# Reshaping a nanobody against a bacterial Ig domain-containing protein

Our target is a bacterial Ig domain-containing protein from Actinomycetes.

Target sequence: MSRLIEAQPAALNPALPVTLQVGDVLRLAASGGRVREGSSVELLGIFTEGLVGTDGTVLTPLGAPNTVLFRARVPGQSTVDVVTGDPWRSTRSNSVTVVVT

Starting nanobody, numbered sequentially along its chain: EVQLVESGGGLVKPGGSLRLSCAASGRTFSDLYMAWFRQAPGKEREFVSAINMLNGTDYADSVKGRFTISRDNAKNSLYLQMNSLRAEDTAVYYCAAQYWDIGENSVDFTRYWGQGTLVTVSS

Backbone model:
């Protein structure tokens, strides 16, 4: 069974890895991302998500893409880089260690 | 590679209006995160407005309510409608685009710039 694990990069403790099981999808609230090291996860894509209001109206998101998805493929360790913020204004980079079991 | 060509600049009196256009080629236009920047003489280039791939818009505080960014994906064109122009809006206006590549460039956004079009607001 695949799980969706969501996180904000700024709220993660950089000293602690994110632990996933094979088949999990990690969603990070970020405008960019890549797998820097290791082969245990793969980048699924960078997306712009809209919100659906209680009246059924789709709210158009502002700015850069806001969702980066990684899938846990095989047990092991990987390092991912993510970028938060708006590339036209200012950005911040974070590295996230991911352990897949 | 993306190529950007601006047009529509000129001389206008304070309180007047201008509409800038930017023609884009070289990549699928609907995949571009586009923006307008401007640079006054002796100053750094500054952000004016941006429009994302879903038509979500953002504006610098100095232009909010006076400028409107839009795009026409069928014409591969970006627009900036500038109303209630002031002397401090005098600058060279640049069209800009970013493309998100899933590969290694997913964290280093490639930026493309036009040559600029001059807007002068003067009595």

Every structure and outcome we discuss is a computer's prediction, and none is an experimental measurement.

## 1. Position 54

We begin in the binder's CDR2, changing leucine 54 to phenylalanine, and the predicted effect is positive. Leucine lies against the target's Thr48 and Thr60, whereas the ring reaches Pro61, and aromatic rings often pair well with proline. Farther away, binder Asn105 gains a backbone hydrogen bond with target Val35, while binder Tyr33 lets go of target Asp86, so the cause may not be purely local. This variant becomes the working design.

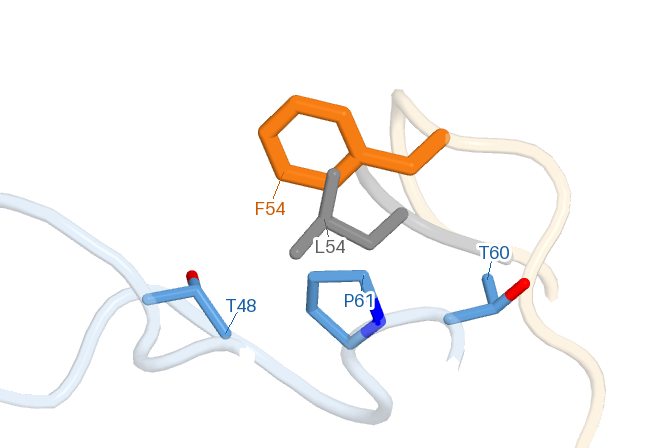
Leucine 54 to phenylalanine, with the old side chain gray, the new one orange, and target Thr48, Thr60 and Pro61 blue. The close-ups each come from a single predicted structure, whose polar contacts are dashed; the discussion ignores those that don't recur across predictions.

## 2. Position 96

Next we change alanine 96 to histidine, at the base of CDR3, for a large predicted loss. The alanine sits against the target's Trp88, and with histidine the binder can no longer be placed reliably. There is probably no room for a ring here. We keep alanine.

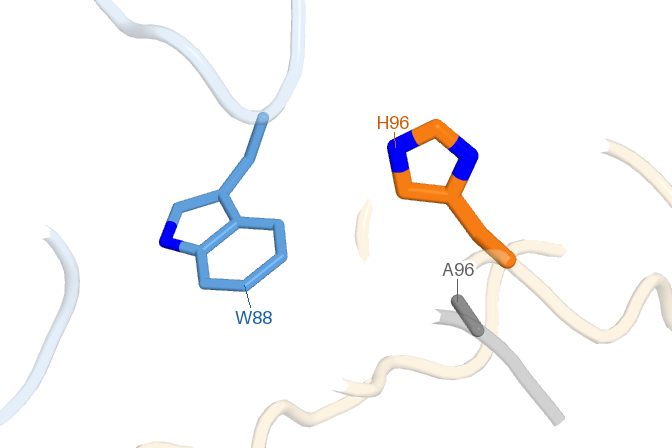
Alanine 96 to histidine, beside target Trp88.

## 3. Position 98

Nearby in CDR3, glutamine 98 to isoleucine is predicted to boost binding greatly. Both residues rest on the target's Pro87 and Trp88, but only glutamine hydrogen-bonds to the Pro87 backbone. So notice the trade: a branched hydrocarbon against these rings is apparently worth more than that polar bond. Ile98 joins the working design.

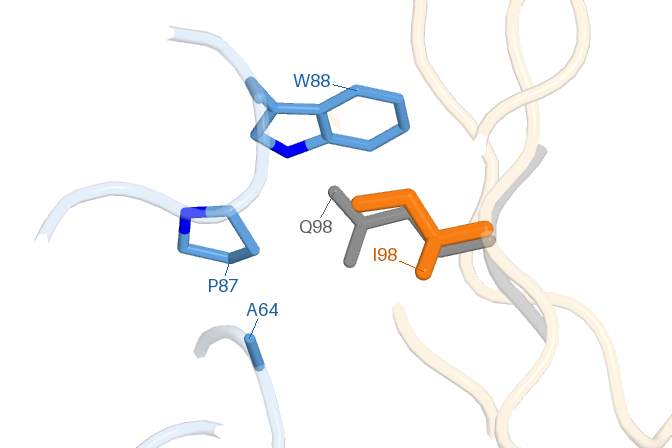
Glutamine 98 to isoleucine, with target Ala64, Pro87 and Trp88.

## 4. Positions 33, 54 and 98

Now we combine tyrosine 33 to phenylalanine in CDR1, phenylalanine 54 to leucine and isoleucine 98 to arginine. This is computed to be highly unfavorable, and no dependable pose emerges. The original residues cover target loops, including Pro61, Gly63 and Trp88. Pressing a charge against target Pro87 and Trp88 is a plausible cause, but we cannot separate the substitutions, and we keep none.

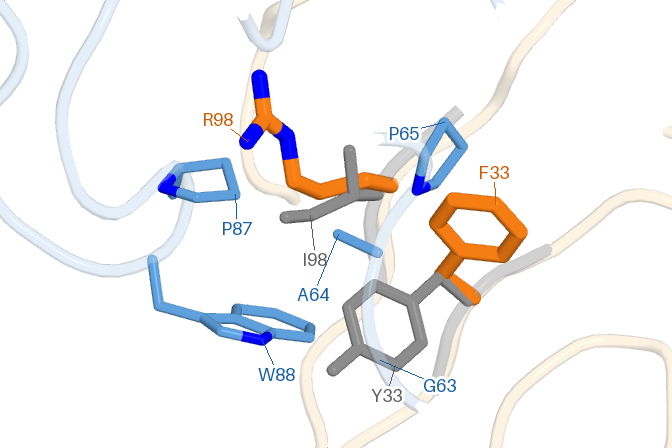
Tyrosine 33 to phenylalanine and isoleucine 98 to arginine, overlaid on the earlier pose, with target Gly63, Ala64, Pro65, Pro87 and Trp88.

## 5. Positions 102 and 106

With isoleucine 102 to arginine and serine 106 to tyrosine, both in CDR3, the modelled interaction gets stronger. Position 102 only grazes target Ile46 either way, and position 106 stays against target Arg34, where a ring could offer arginine a broader face. Binder Asp108 also gains a salt bridge to Arg34. Neither substitution can claim the credit alone, and we carry both forward.

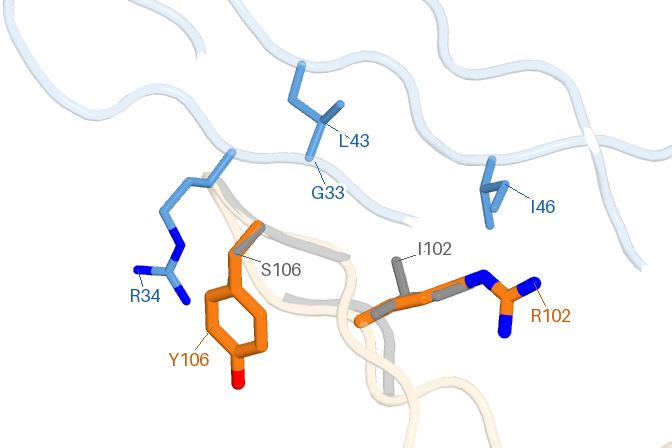
Serine 106 to tyrosine and isoleucine 102 to arginine, with target Gly33, Arg34, Leu43 and Ile46.

## 6. Position 109

Changing phenylalanine 109 to serine in CDR3 is predicted to diminish binding sharply. The ring spans the target's Ser31, Val83 and Pro87, while serine holds on to nothing. Binder Trp100 and Asn105 also lose hydrogen bonds to the target, suggesting that the ring helps seat the whole loop. Phe109 stays.

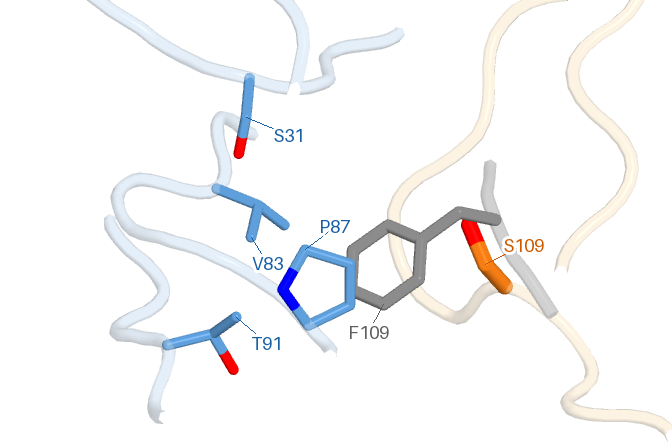
Phenylalanine 109 to serine, with target Ser31, Val83, Pro87 and Thr91.

## 7. Position 107

In the same loop, valine 107 to tyrosine gives a predicted loss. The backbone hydrogen bond with target Gly33 survives, as does contact with Ile46, but tyrosine exchanges the close fit on Gly32 and Gly33 for Leu43. Binder Trp100 also loses touch with target Ile46, perhaps because the larger ring crowds it. We keep valine.

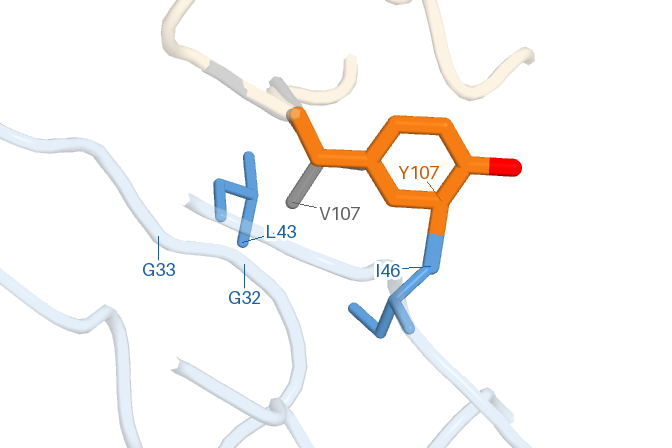
Valine 107 to tyrosine, with target Gly32, Gly33, Leu43 and Ile46.

## 8. Positions 102 and 108

Here we pair arginine 102 to isoleucine with aspartate 108 to glycine, and the predicted effect is negative. Position 102 remains at the fringe of the interface, but glycine cannot make the salt bridge to target Arg34. That lost charge pair seems the likelier explanation, although this variant does not isolate it. The working design stands.

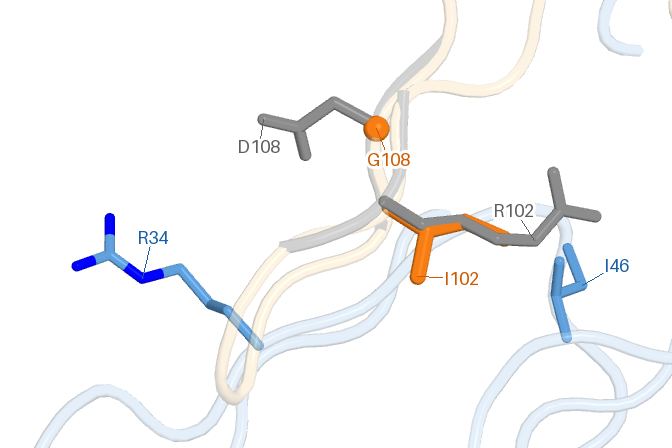
Aspartate 108 to glycine and arginine 102 to isoleucine, with target Arg34 and Ile46.

## 9. Position 97

Back at the base of CDR3, alanine 97 to lysine is computed to be strongly unfavorable. Either residue only brushes target Trp88, and although binder Met53 slips off target Pro65, the contacts do not explain an effect this large. Alanine remains.

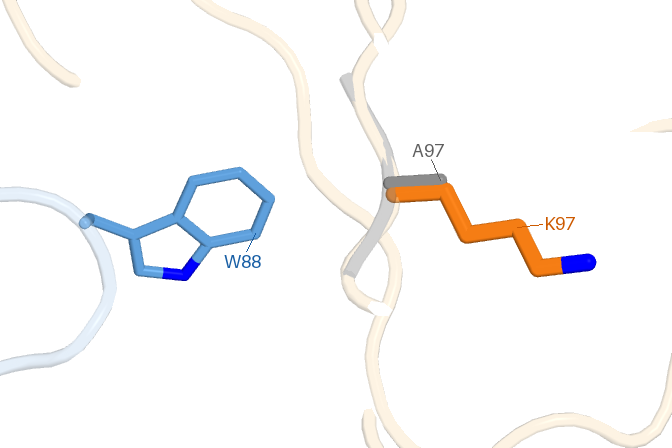
Alanine 97 to lysine, near target Trp88.

## 10. Positions 52, 102 and 109

We try asparagine 52 to aspartate in CDR2, arginine 102 to asparagine and phenylalanine 109 to serine. The modelled interaction gets much weaker. Asn52 hydrogen-bonds to the target backbone at Pro61 and Gly63, whereas aspartate holds only Gly63. Position 102 is still marginal. Serine again forfeits the ring's contacts, which, given variant 6, could be enough to explain the result. We discard the set.

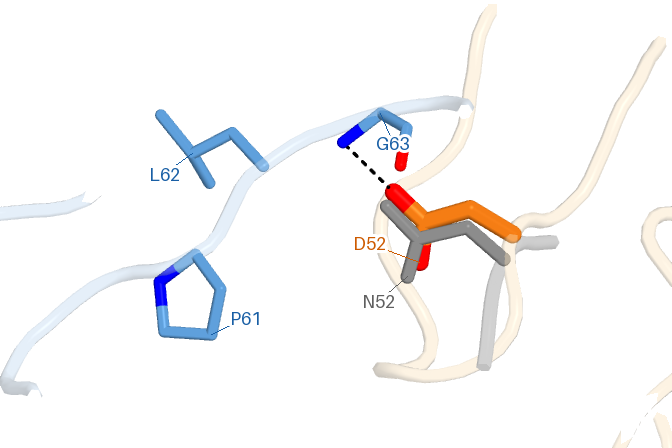
Asparagine 52 to aspartate, with target Pro61, Leu62 and Gly63.

## 11. Positions 107 and 111

Together, valine 107 to histidine and arginine 111 to isoleucine bring a large predicted loss. Histidine gives up the backbone pairing with target Gly33 and merely skims Val83. Isoleucine reaches target Trp88 but sacrifices arginine's hydrogen bonds to the backbone of Pro87 and Arg89. Either change could loosen CDR3, and we adopt neither.

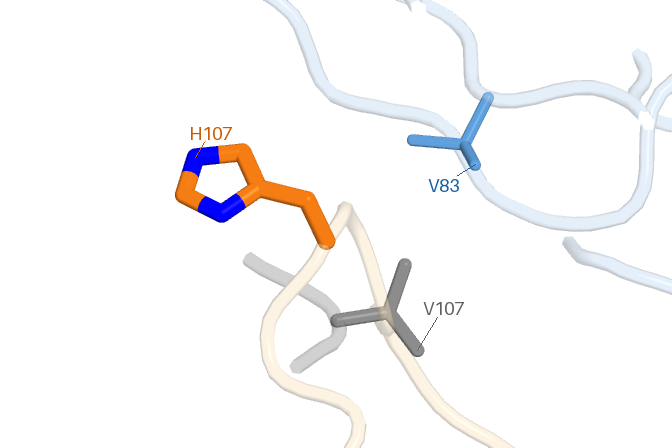
Valine 107 to histidine near target Val83, with the old binder overlaid on the new pose.

## 12. Position 100

For tryptophan 100 to glutamine in CDR3, the predicted effect is strongly negative. Glutamine preserves the hydrogen bond to the target's Ser31 backbone and still meets Pro65, but it misses Ile46, Ala64 and Pro87. We can infer that much of tryptophan's value lies in its broad nonpolar surface, which bridges separate stretches of the target. We retain Trp100.

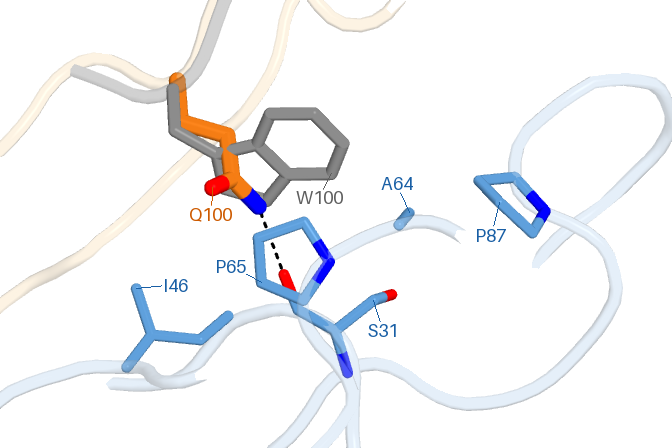
Tryptophan 100 to glutamine, with target Ser31, Ile46, Ala64, Pro65 and Pro87.

## 13. Positions 97, 98 and 109

This variant carries alanine 97 to tyrosine, isoleucine 98 to serine and phenylalanine 109 to histidine, and it is predicted to diminish binding greatly. Position 97 still hardly meets the target. Serine touches target Pro87 and Trp88 with less hydrocarbon to offer, and histidine keeps Pro87 but loses Ser31 and Val83. CDR3 also sheds hydrogen bonds to target Ser31, Gly33 and Val35, perhaps because it is less well supported. Nothing carries forward.

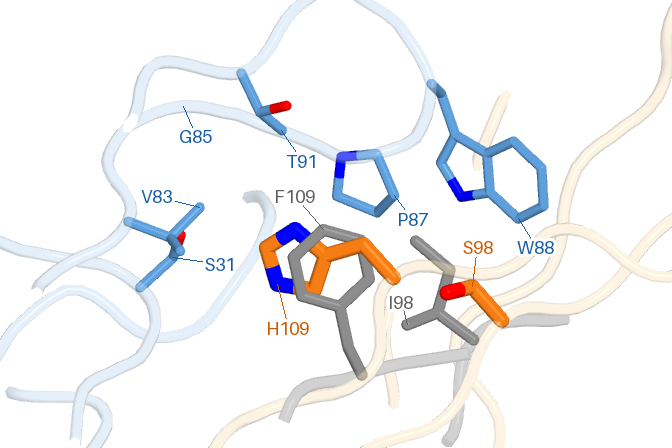
Phenylalanine 109 to histidine and isoleucine 98 to serine, with target Ser31, Val83, Pro87 and Trp88.

## 14. Positions 52, 98 and 102

Now take asparagine 52 to glycine, isoleucine 98 to valine and arginine 102 to glycine. The combination is computed to be unfavorable. Valine still lies against target Pro87 and Trp88, and position 102 has little contact to lose. Suspicion therefore falls on Gly52, which lacks asparagine's hydrogen bonds to the target backbone, though the others may contribute. The working design is unchanged.

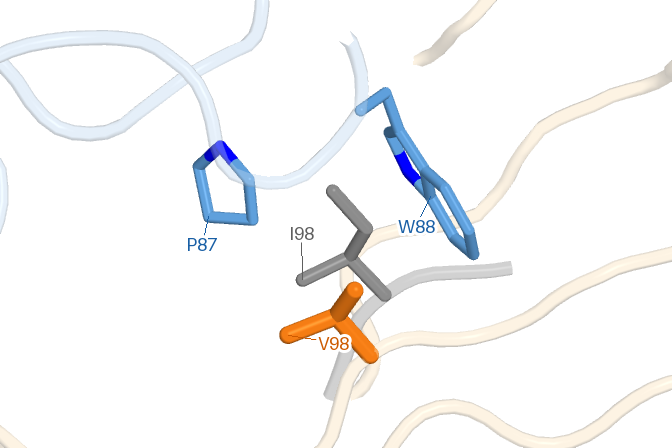
Isoleucine 98 to valine, with target Pro87 and Trp88.

## 15. Positions 33, 102 and 111

With tyrosine 33 to aspartate, arginine 102 to serine and arginine 111 to isoleucine, the modelled interaction gets far weaker. Aspartate scarcely reaches target Gly63, Ala64 and Trp88, which tyrosine covers. Serine makes no lasting contact, and isoleucine drops the hydrogen bonds to the target backbone. Binder Met53 and Phe54 lose their footing too, so the disturbance seems to spread into CDR2. We set this variant aside.

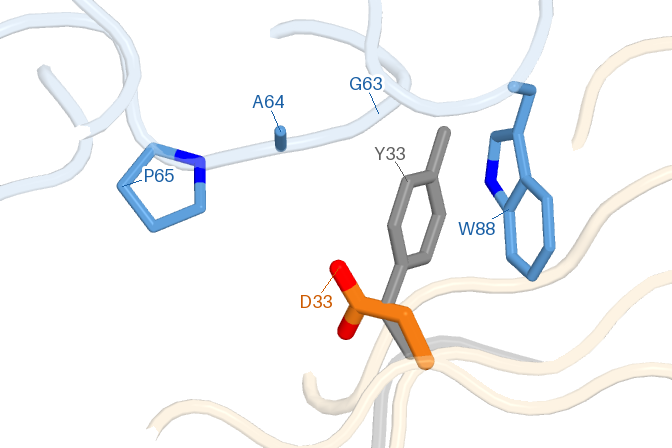
Tyrosine 33 to aspartate, with target Gly63, Ala64, Pro65 and Trp88.

## 16. Positions 55, 101 and 104

We change asparagine 55 to glycine in CDR2, plus aspartate 101 to asparagine and glutamate 104 to aspartate in CDR3. The result is a predicted gain. Before and after, position 55 just grazes target Thr60, position 104 grazes target Leu43, and position 101 has no stable partner, so direct contacts do not explain it. The benefit may be indirect, since binder Tyr33 regains hydrogen bonds with target Asp86 and Trp88. All three substitutions enter the working design.

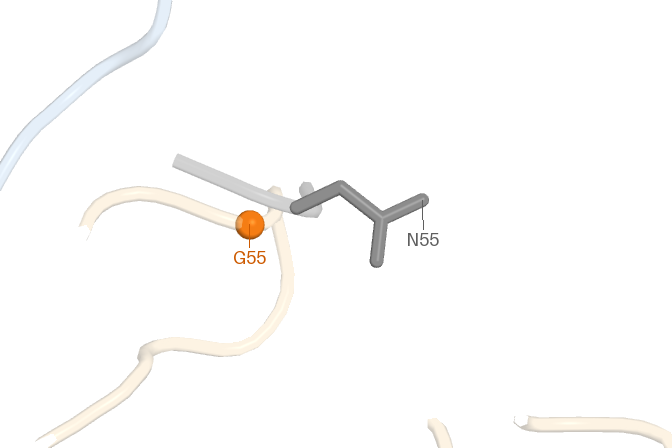
Asparagine 55 to glycine, with no target residue near enough to be drawn.

## 17. Positions 33, 100 and 108

Combining tyrosine 33 to asparagine, tryptophan 100 to serine and aspartate 108 to phenylalanine has a strongly negative predicted effect. The small polar replacements make only glancing contact around target Pro65, and phenylalanine abandons the salt bridge to target Arg34. The binder shifts position, plausibly because several anchors vanish at once. We keep the working design.

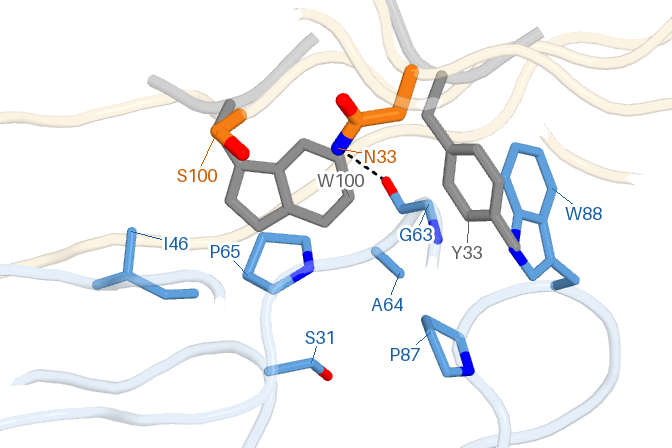
Tyrosine 33 to asparagine and tryptophan 100 to serine, with target Ser31, Ile46, Gly63, Ala64, Pro65, Pro87 and Trp88.

## 18. Position 108

On its own, aspartate 108 to glycine is predicted to diminish binding. The salt bridge with target Arg34 disappears, and binder Tyr33 loses its recovered hydrogen bonds. This supports our reading of variant 8, although glycine's flexibility may matter alongside the missing charge. Asp108 stays.

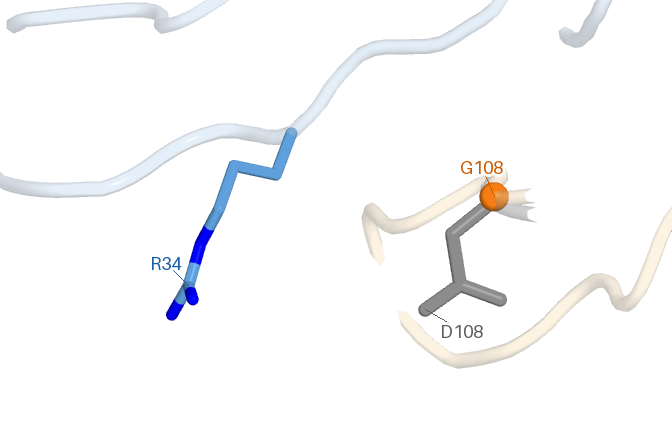
Aspartate 108 to glycine, beside target Arg34.

## What the predictions favor

Our best design is variant 16, with a confidently modelled interface and a large predicted gain over the start. It has acquired Phe54, Gly55, Ile98, Asn101, Arg102, Asp104 and Tyr106.

Its sequence is: EVQLVESGGGLVKPGGSLRLSCAASGRTFSDLYMAWFRQAPGKEREFVSAINMFGGTDYADSVKGRFTISRDNAKNSLYLQMNSLRAEDTAVYYCAAIYWNRGDNYVDFTRYWGQGTLVTVSS

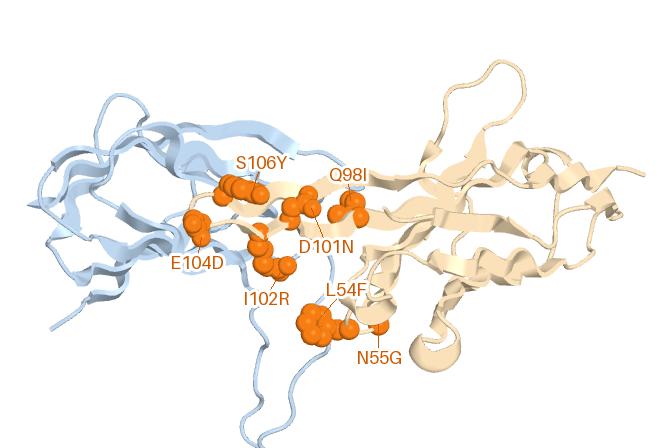
The final complex, with the target pale blue, the binder pale orange and the substituted side chains as orange spheres.

So what does this target want? The predictions favor a close, mostly nonpolar fit around its Pro87 and Trp88. The binder supplies a small Ala96 and a branched hydrophobic Ile98, surrounded by Tyr33 and the framework aromatics Phe37, Phe47 and Trp113. Large aromatic side chains at binder positions 100 and 109 link that loop to the neighboring target strands, and phenylalanine at 54 suits target Pro61.

Around this core, the predictions favor a compact valine at 107 along target Gly33 and an acidic residue at 108 facing target Arg34. Hydrogen bonds from binder Asn52 and Arg111 to the target backbone also look worth preserving, though we see those positions changed only in combinations.

The things to avoid are bulky or charged replacements for the alanines at 96 and 97, smaller polar residues in place of the aromatic anchors, a ring at 107, and loss of the negative charge at 108.